Side-chain replacements in a nanobody modelled against aminodeoxychorismate lyase

The target was aminodeoxychorismate lyase from the Microgenomates group, possibly a single domain of it. Its site combined helices, loops and a strand, mixing aromatic and charged side chains. All structures and outcomes were computed predictions, and none was tested experimentally.

Target sequence: MELELAAKKAGLTQVEIITLASIIERESKGGKDSPIIAGILLKRWREGWPLQADATVQYALANQRNSMGKDWQEVDWWPTKLTKDDLKINSPYNTYQYKGLPPGPICNPGLASIEAIIYPQETDYWFYLSNSQGKIHYAKTAEEHSENIEKYLK

Starting nanobody: QVQLQESGGGLVQPGGSLRLSCAASGDISRMDSVGWYRQAPGHQRELVAVKLLGGRTEYTESVKGRFTISRDNARKMVYLQMNSLKPEDTAVYYCNALQVFGRSTVGDYDNYWGQGTQVTVSS

A model of the two together, with the target as the first chain:
Amino acid sequence: MELELAAKKAGLTQVEIITLASIIERESKGGKDSPIIAGILLKRWREGWPLQADATVQYALANQRNSMGKDWQEVDWWPTKLTKDDLKINSPYNTYQYKGLPPGPICNPGLASIEAIIYPQETDYWFYLSNSQGKIHYAKTAEEHSENIEKYLK
Amino acid sequence: QVQLQESGGGLVQPGGSLRLSCAASGDISRMDSVGWYRQAPGHQRELVAVKLLGGRTEYTESVKGRFTISRDNARKMVYLQMNSLKPEDTAVYYCNALQVFGRSTVGDYDNYWGQGTQVTVSS
Repeated sequence: MELELAAKKAGLTQVEIITLASIIERESKGGKDSPIIAGILLKRWREGWPLQADATVQYALANQRNSMGKDWQEVDWWPTKLTKDDLKINSPYNTYQYKGLPPGPICNPGLASIEAIIYPQETDYWFYLSNSQGKIHYAKTAEEHSENIEKYLK
Repeated sequence: QVQLQESGGGLVQPGGSLRLSCAASGDISRMDSVGWYRQAPGHQRELVAVKLLGGRTEYTESVKGRFTISRDNARKMVYLQMNSLKPEDTAVYYCNALQVFGRSTVGDYDNYWGQGTQVTVSS
């Protein structure tokens, strides 16, 4: 199936695909997780839930540092640690504060991430997290997700 | 910090109705779930109803069709409409709000509870 035809059948524009794929690129290490995470993000978007993607906050912070005249040559342009206060950053990219897609892509996505958005896996999950070894743990509810946080991130 | 305060409990005859209210001191629009739990004497606290972000609701089986949870984000309120009350509904009812954060480098949650309101259904 041609990419443009698949995108149209899914009801997505090329800009929407690239934007969502850029989030997948930063949130997933690939493999079987990318289509599942894509399914979660698409479901959240269609149901009017905020995406709540940490990568969009990381991008907003990096963007703020750049617009404040900081040297792009600094190591660790992309903040790898976030605090709860970071999730409050005032930016149209912040998917914790705003529903819908960010204004544009947050990186240049690879083909696998683009394909994950075009061919997402349907899922009952609404939440995901990655442990320190990169393994993704999914949850259907905020309560299950908080249990995953306790088990795998604390 | 969000503080939750329940009201609307009281004494009611079987078959009666009550509406519980939960006032929040802060913004609840970003809570990933809001809900009601109850605890009868000698029993563990149990879920009654939860309203998830995105509008999905879940109820414990014994209250389905009789209780309705709702939220009003603008007024910072969570409600529980309780109809066709039975003696087994007698308990302290607690308001709950849960917000979860982060995917990998931030992992936290805020779990807020009210102090409870007594509901008594007596013959």

Numbering was sequential along each chain, not by an antibody scheme. The nanobody's third binding loop, CDR3, initially made most of the contacts, reaching target Asp54, Lys84, Tyr128 and the helix from Ala142 onward. CDR1 and CDR2 lay near target Gln52 and Trp49. Each candidate was made from, and compared with, the parent sequence, meaning the best nanobody so far.

Asp32Phe, Leu98Ile and Ser104Ala together scored far below the starting sequence. Asp32 had hydrogen-bonded to target Gln52, Leu98 had rested against target Ala142 and Glu143, and Ser104 had made little contact. No reliable pose emerged, so loss of the Asp32 bond was only a possible cause.

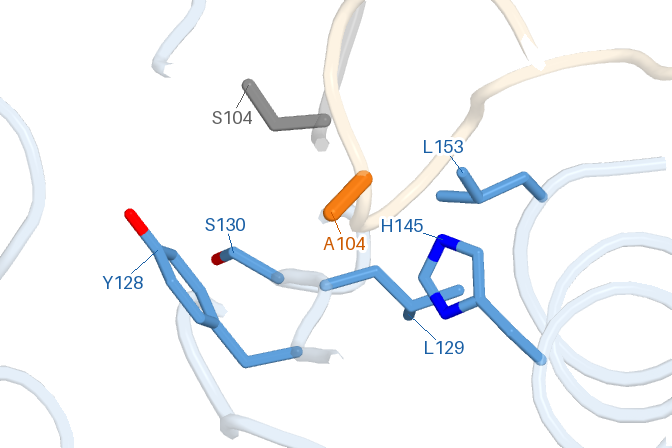
Ser104Ala is overlaid on the parent pose near target Tyr128, Ser130 and Leu153, with the old side chain gray, the new one orange and target residues blue. Each close-up shows one of several predicted models, with close polar atoms joined by dashes; some don't hold up in repeat predictions, and the text doesn't count them.

Arg103Glu, Ser104Val and Gly107Asn were predicted to be very damaging. Arg103 had hydrogen-bonded to the target backbone at Gln52, Tyr128 and Ser130, whereas glutamate kept only a backbone bond to target Asp54, whose charge may have repelled it. The other two positions remained marginal contacts.

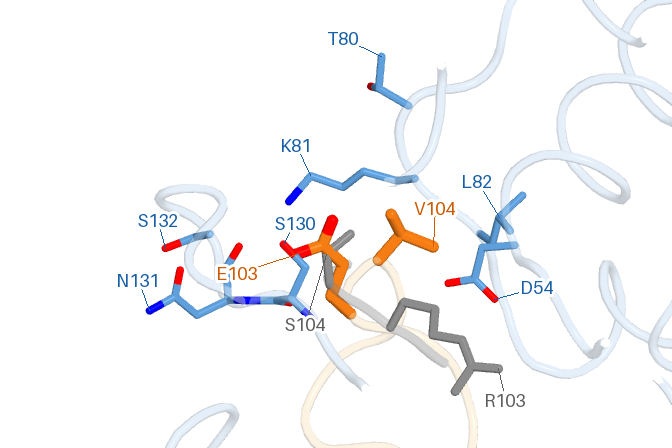
Arg103Glu and Ser104Val are shown with target Asp54 and Ser130.

The candidate with Arg56Trp, Asp108Val and Asp110Glu came out far behind in the prediction. Asp108 had formed salt bridges with target Lys84 and Lys154, Asp110 had also paired with that Lys84, and Arg56 had grazed target Trp126. Removing a charge may have mattered, but the complex could not be modelled confidently.

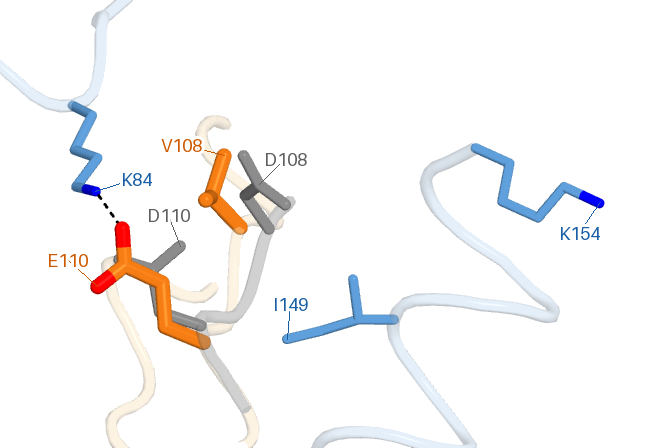
Asp108Val and Asp110Glu appear with target Lys84 and Lys154.

Gly55Thr, Thr105Asp and Gly107Thr scored below the parent sequence. Thr55 gained a hydrogen bond to target Glu47, and Thr107 settled against target Ile149 and Leu153. However, position 105 loosened from target Thr80 and Lys81, and nanobody Arg30 lost its bond to target Gln97. The losses apparently outweighed the gains.

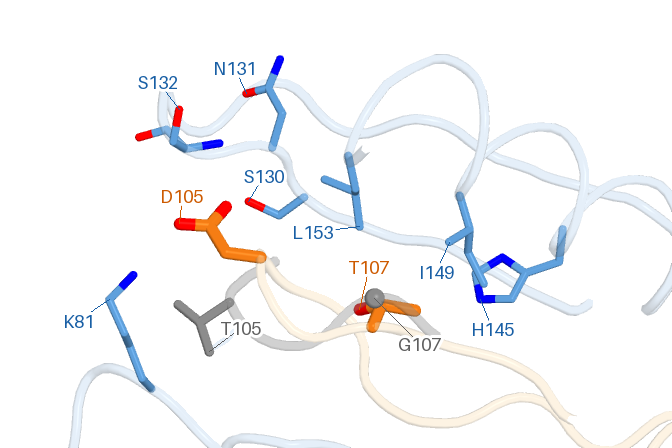
Thr105Asp and Gly107Thr are drawn with target Lys81, Ile149 and Leu153.

With Gly54Leu, Phe101Ile and Arg103Ile, the nanobody was predicted to bind worse. Leu54 gained contact with target Trp49, but Ile101 no longer reached target Leu87. Ile103 lay against target Phe127 and Tyr128 without arginine's hydrogen bonds, and CDR1 lost its bonds to target Gln52 and Gln97, suggesting a wider shift in fit.

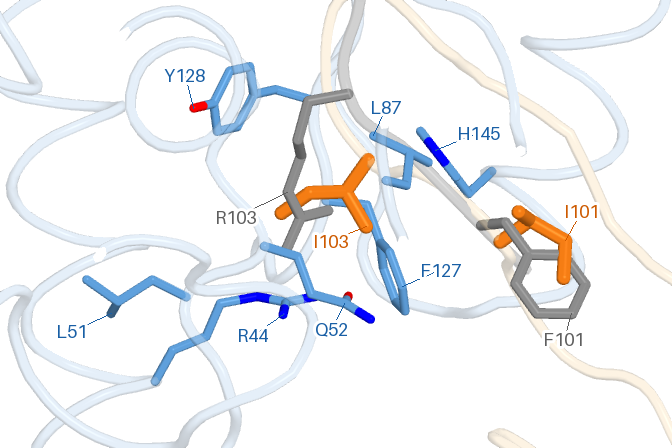
Arg103Ile and Phe101Ile are shown with target Gln52, Leu87 and Tyr128, the parent overlaid on the new pose.

Leu98Val, Thr105Val and Val106Leu were predicted to be harmful. The longer Leu106 reached target Leu87, but the shorter Val98 lost contact with target Glu143, as did nanobody Ser33. Val105 only skimmed target Thr80 and Lys81, where threonine had sat closely. Either loss could have contributed.

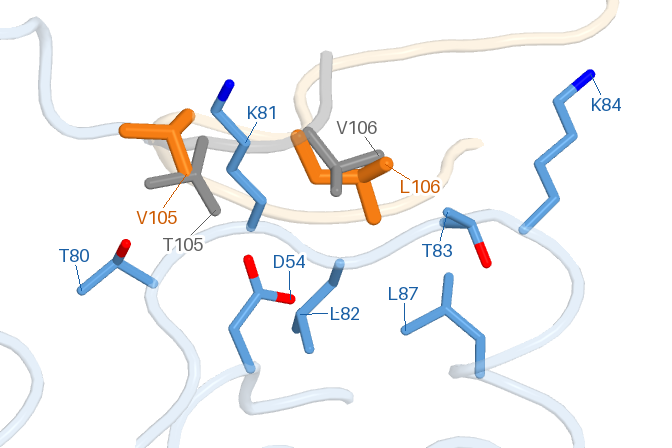
Val106Leu and Thr105Val appear with target Thr80, Lys81 and Leu87.

Leu53Ile, Val100Pro and Asp108Phe scored far below the parent sequence and gave no dependable pose. Leu53 had contacted target Trp49 and Pro50, while Val100 had nestled between target Phe127 and the helix bearing His145. Proline may have distorted CDR3, and phenylalanine could not supply the salt bridges of Asp108.

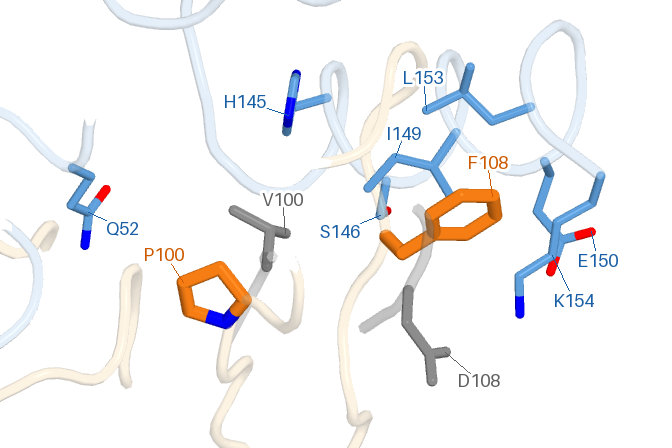
Asp108Phe and Val100Pro are overlaid on the parent pose near target His145, Ile149 and Lys154.

Combining Ser33Val, Leu53Trp and Tyr109Leu was predicted to be severely damaging. It removed the hydroxyls of Ser33 and Tyr109, residues that had hydrogen-bonded to target Glu143 and Glu150 respectively, and added bulk beside target Trp49. Without a trustworthy structure, the cause remained open.

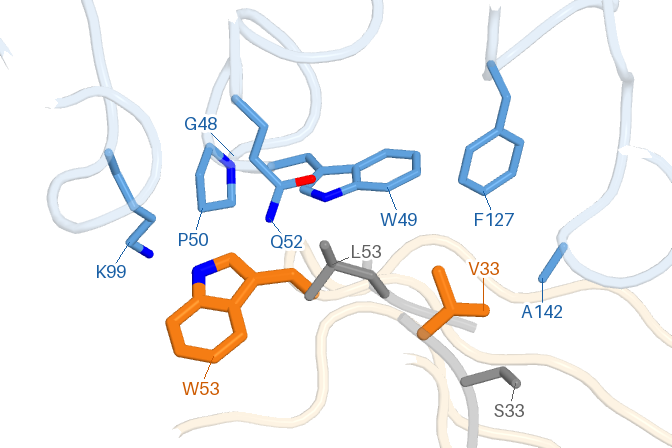
Leu53Trp and Ser33Val are drawn with target Trp49, Pro50 and Ala142.

Arg30Met, Leu53Val and Arg103Tyr came out ahead in the prediction and were carried forward as the parent sequence. Tyr103 fitted against target Glu27, Asp54, Tyr128 and Leu129, giving up several hydrogen bonds but removing a positive charge near target Arg44. Val53 lost a backbone bond to target Trp49 and contact with Pro50, but lay against the target's aromatic Trp49, Trp126 and Phe127. Met30 gave up the bond to target Gln97. Reduced repulsion and better hydrophobic packing were plausible explanations, although no replacement was tested alone.

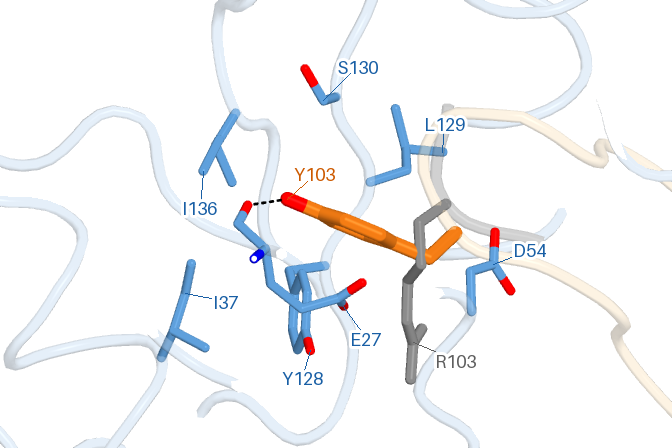
Arg103Tyr is shown with target Glu27, Asp54, Tyr128 and Leu129.

Leu52Asp, Val53Ile and Leu98Gly scored far below this new parent sequence. Leu52 had covered target Thr141, Val53 the aromatic cluster, and Leu98 target Ala142 and Glu143. Trading the leucines for a charge and a glycine probably removed useful packing, though no credible pose was available to show it.

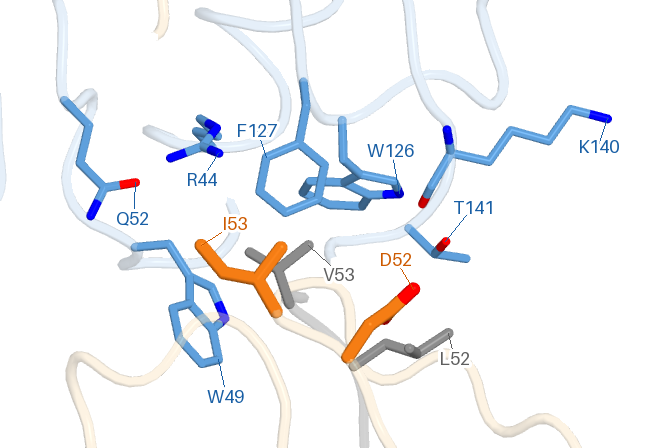
Val53Ile and Leu52Asp appear with target Trp49, Trp126 and Thr141.

The candidate bearing Val53Tyr, Ser104Tyr and Asp108Ser was predicted to bind much worse. Tyr53 kept target Trp49 but lost Trp126 and Phe127, suggesting that it was too large for valine's niche. Tyr104 added little contact, and Ser108 gave up the salt bridges to the target lysines.

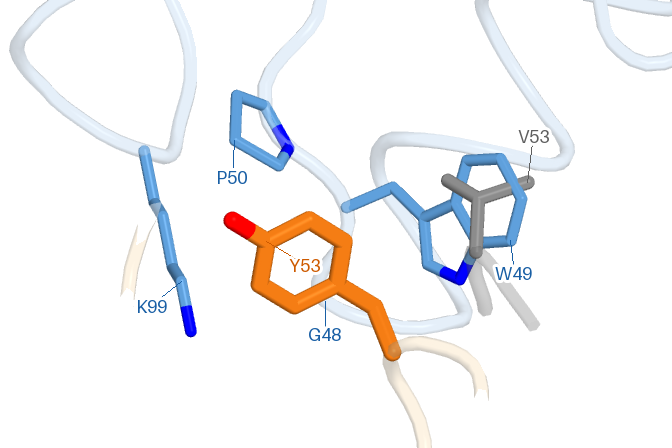
Val53Tyr is shown with target Trp49, Pro50 and Lys99, the parent overlaid on the new pose.

Phe101Leu, Gly102Leu and Ser104Thr came out far behind in the prediction. Thr104 gained hydrogen bonds to target Asp54 and Ser130, but Leu101 lost target Leu87. Leu102 contacted that residue instead, abandoning glycine's backbone bonds to target Tyr96 and His145. Nanobody Tyr103 also lost its bond to target Asp54, consistent with a rearranged loop.

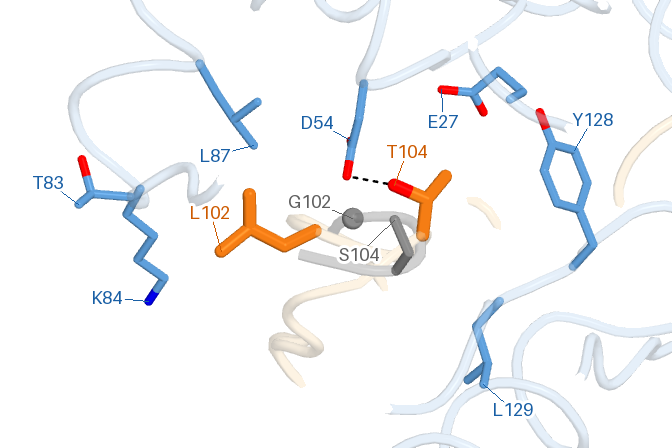
Ser104Thr and Gly102Leu are drawn with target Asp54, Thr83 and Leu87.

Gly55Leu, Tyr103Asn and Asp108Ser were predicted to be advantageous, and this candidate became the parent sequence. Asn103 added hydrogen bonds to target Glu27 and Tyr128 and to the target backbone at Asp54 and Ser130. Its small amide, both donor and acceptor, seemed suited to this polar pocket. Neighbouring Ser104 now bonded to target Asp54, and Leu55 reached target Glu47. Ser108 still touched target Lys84, so the former salt bridges were dispensable in this combination.

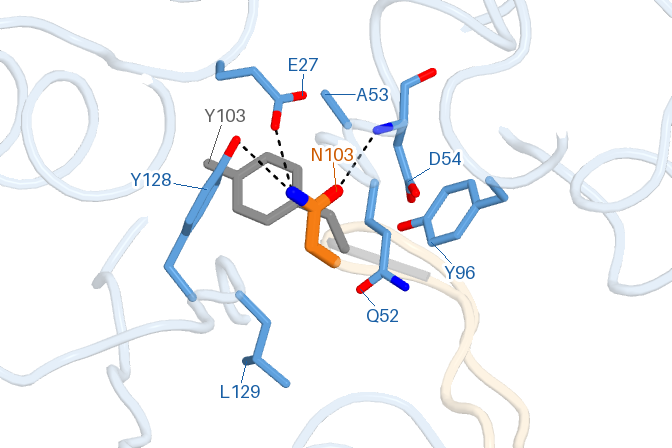
Tyr103Asn appears with target Glu27, Asp54 and Tyr128.

Val53Phe, Arg56Tyr and Ser108Val scored far below the updated parent sequence. Phe53 left target Trp126 and Phe127 for Pro50 and Lys99, again suggesting that a ring did not fit there. Tyr56 lost arginine's contact with target Trp126 and its bond to the target Lys140 backbone. Val108 stayed against target Lys84.

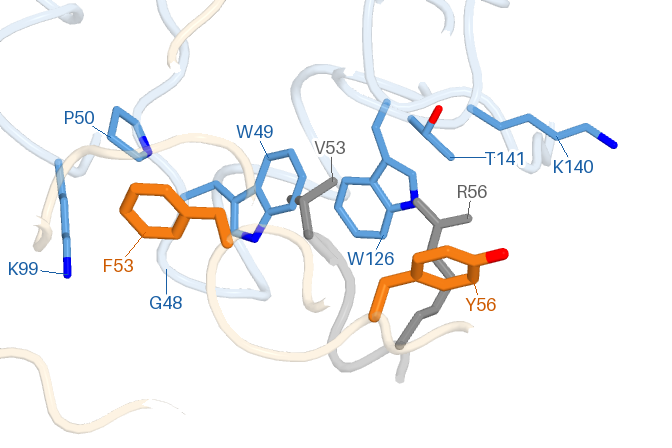
Val53Phe and Arg56Tyr are shown with target Trp49, Trp126 and Lys140.

Ser29Thr, Arg56Phe and Asn103Tyr were predicted to be very harmful, and the nanobody could not be placed reliably. Ser29 had been peripheral, whereas Arg56 and Asn103 had both hydrogen-bonded to the target. Losing those bonds may have mattered, but an earlier parent sequence had accommodated Tyr103, so it could not simply be blamed.

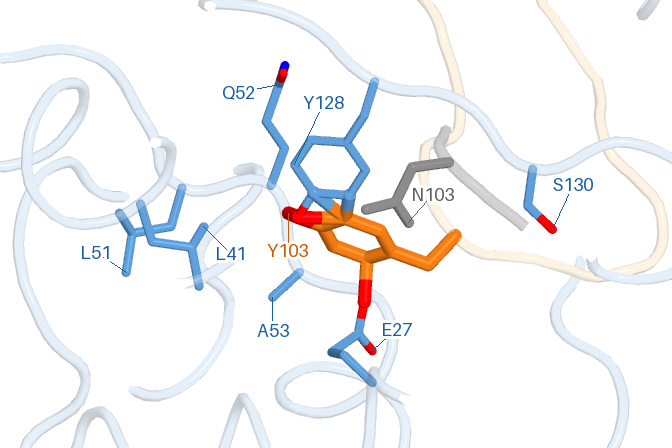
Asn103Tyr is drawn with target Glu27, Tyr128 and Ser130.

With Leu55Pro, Gly102Asp and Asp110Thr, predicted binding was much worse. Asp102 lost glycine's backbone bonds and brought a like charge near target Asp54, probably disturbing nanobody Asn103, which lost its bonds to target Glu27 and Tyr128. Thr110 forfeited a salt bridge to target Lys88, while Pro55 retained contact with target Glu47.

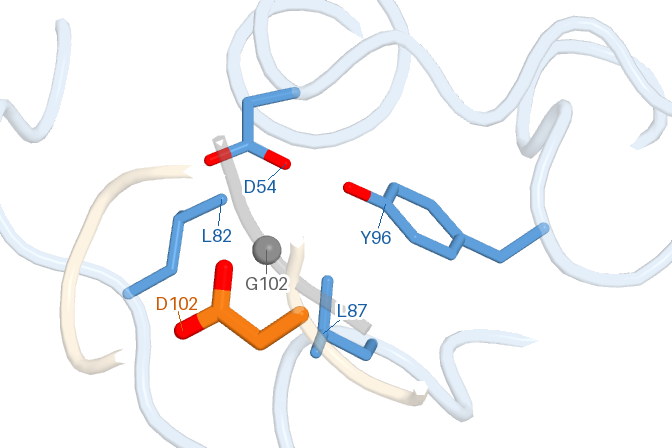
Gly102Asp appears with target Asp54, Leu87 and Tyr96.

Ser33Asp, Leu52Arg and Asn103Asp came out behind in the prediction. Asp103 resembled asparagine in shape and kept the backbone bonds, but lost those to target Glu27 and Tyr128, probably because its charge sat near target Glu27 and Asp54. Asp33 lost the bond to target Glu143, and Arg52 remained against target Thr141.

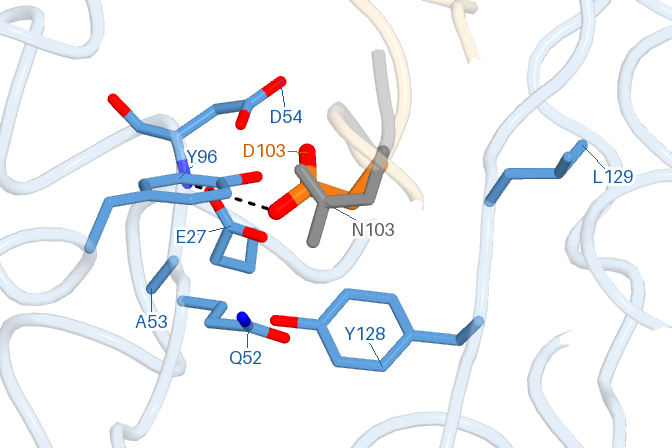
Asn103Asp is shown with target Glu27, Asp54 and Tyr128.

Val100Phe, Gly102Thr and Thr105Val scored far below the parent sequence. Phe100 added contact with target Ile149, but Thr102 exchanged glycine's backbone bonds for a bond to target Asp54. Val105, lacking a hydroxyl, lost its bond to the target Leu82 backbone. The extra packing apparently did not compensate.

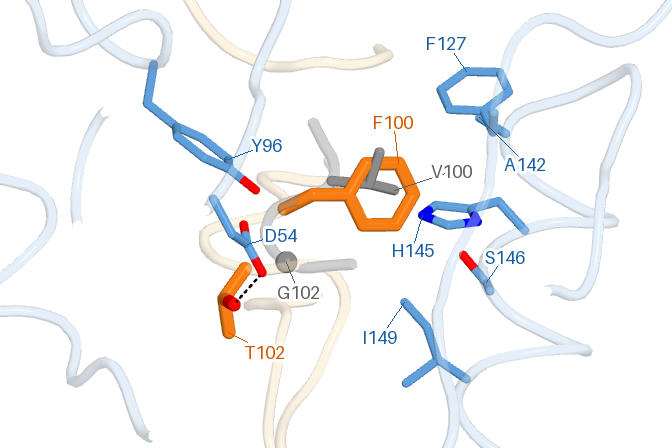
Val100Phe and Gly102Thr are drawn with target Asp54, Tyr96, His145 and Ile149.

The best design overall carried Arg30Met, Leu53Val, Gly55Leu, Arg103Asn and Asp108Ser. It scored far above the starting nanobody, and its interface was predicted with confidence.

Final sequence: QVQLQESGGGLVQPGGSLRLSCAASGDISMMDSVGWYRQAPGHQRELVAVKLVGLRTEYTESVKGRFTISRDNARKMVYLQMNSLKPEDTAVYYCNALQVFGNSTVGSYDNYWGQGTQVTVSS

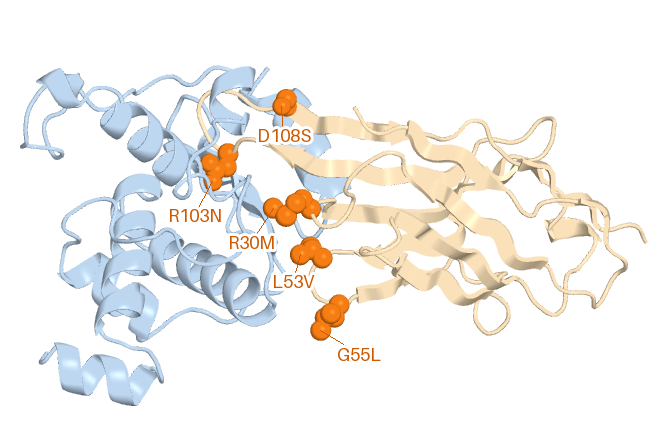
The final complex is shown with the target pale blue, the nanobody pale orange and the side chains that differ from the start as orange spheres.

Because replacements always came in groups, preferences at single positions remained inferences. The predictions favored an interface centred on CDR3, with a neutral hydrogen-bonding residue, Asn103, among target Glu27, Asp54 and Tyr128. They favored glycine at nanobody position 102, hydrophobic Leu98, Val100 and Phe101 before it, a hydroxyl at 105, and Asp110 facing a target lysine. In the other loops, they favored compact Val53 against the target's aromatic cluster, supported by packing from Met30, Leu52 and Leu55 and hydrogen bonds from Asp32, Ser33 and Arg56. They disfavored acidic residues near target Glu27 and Asp54, aromatic rings at nanobody positions 53 and 56, and every side chain tried at 102.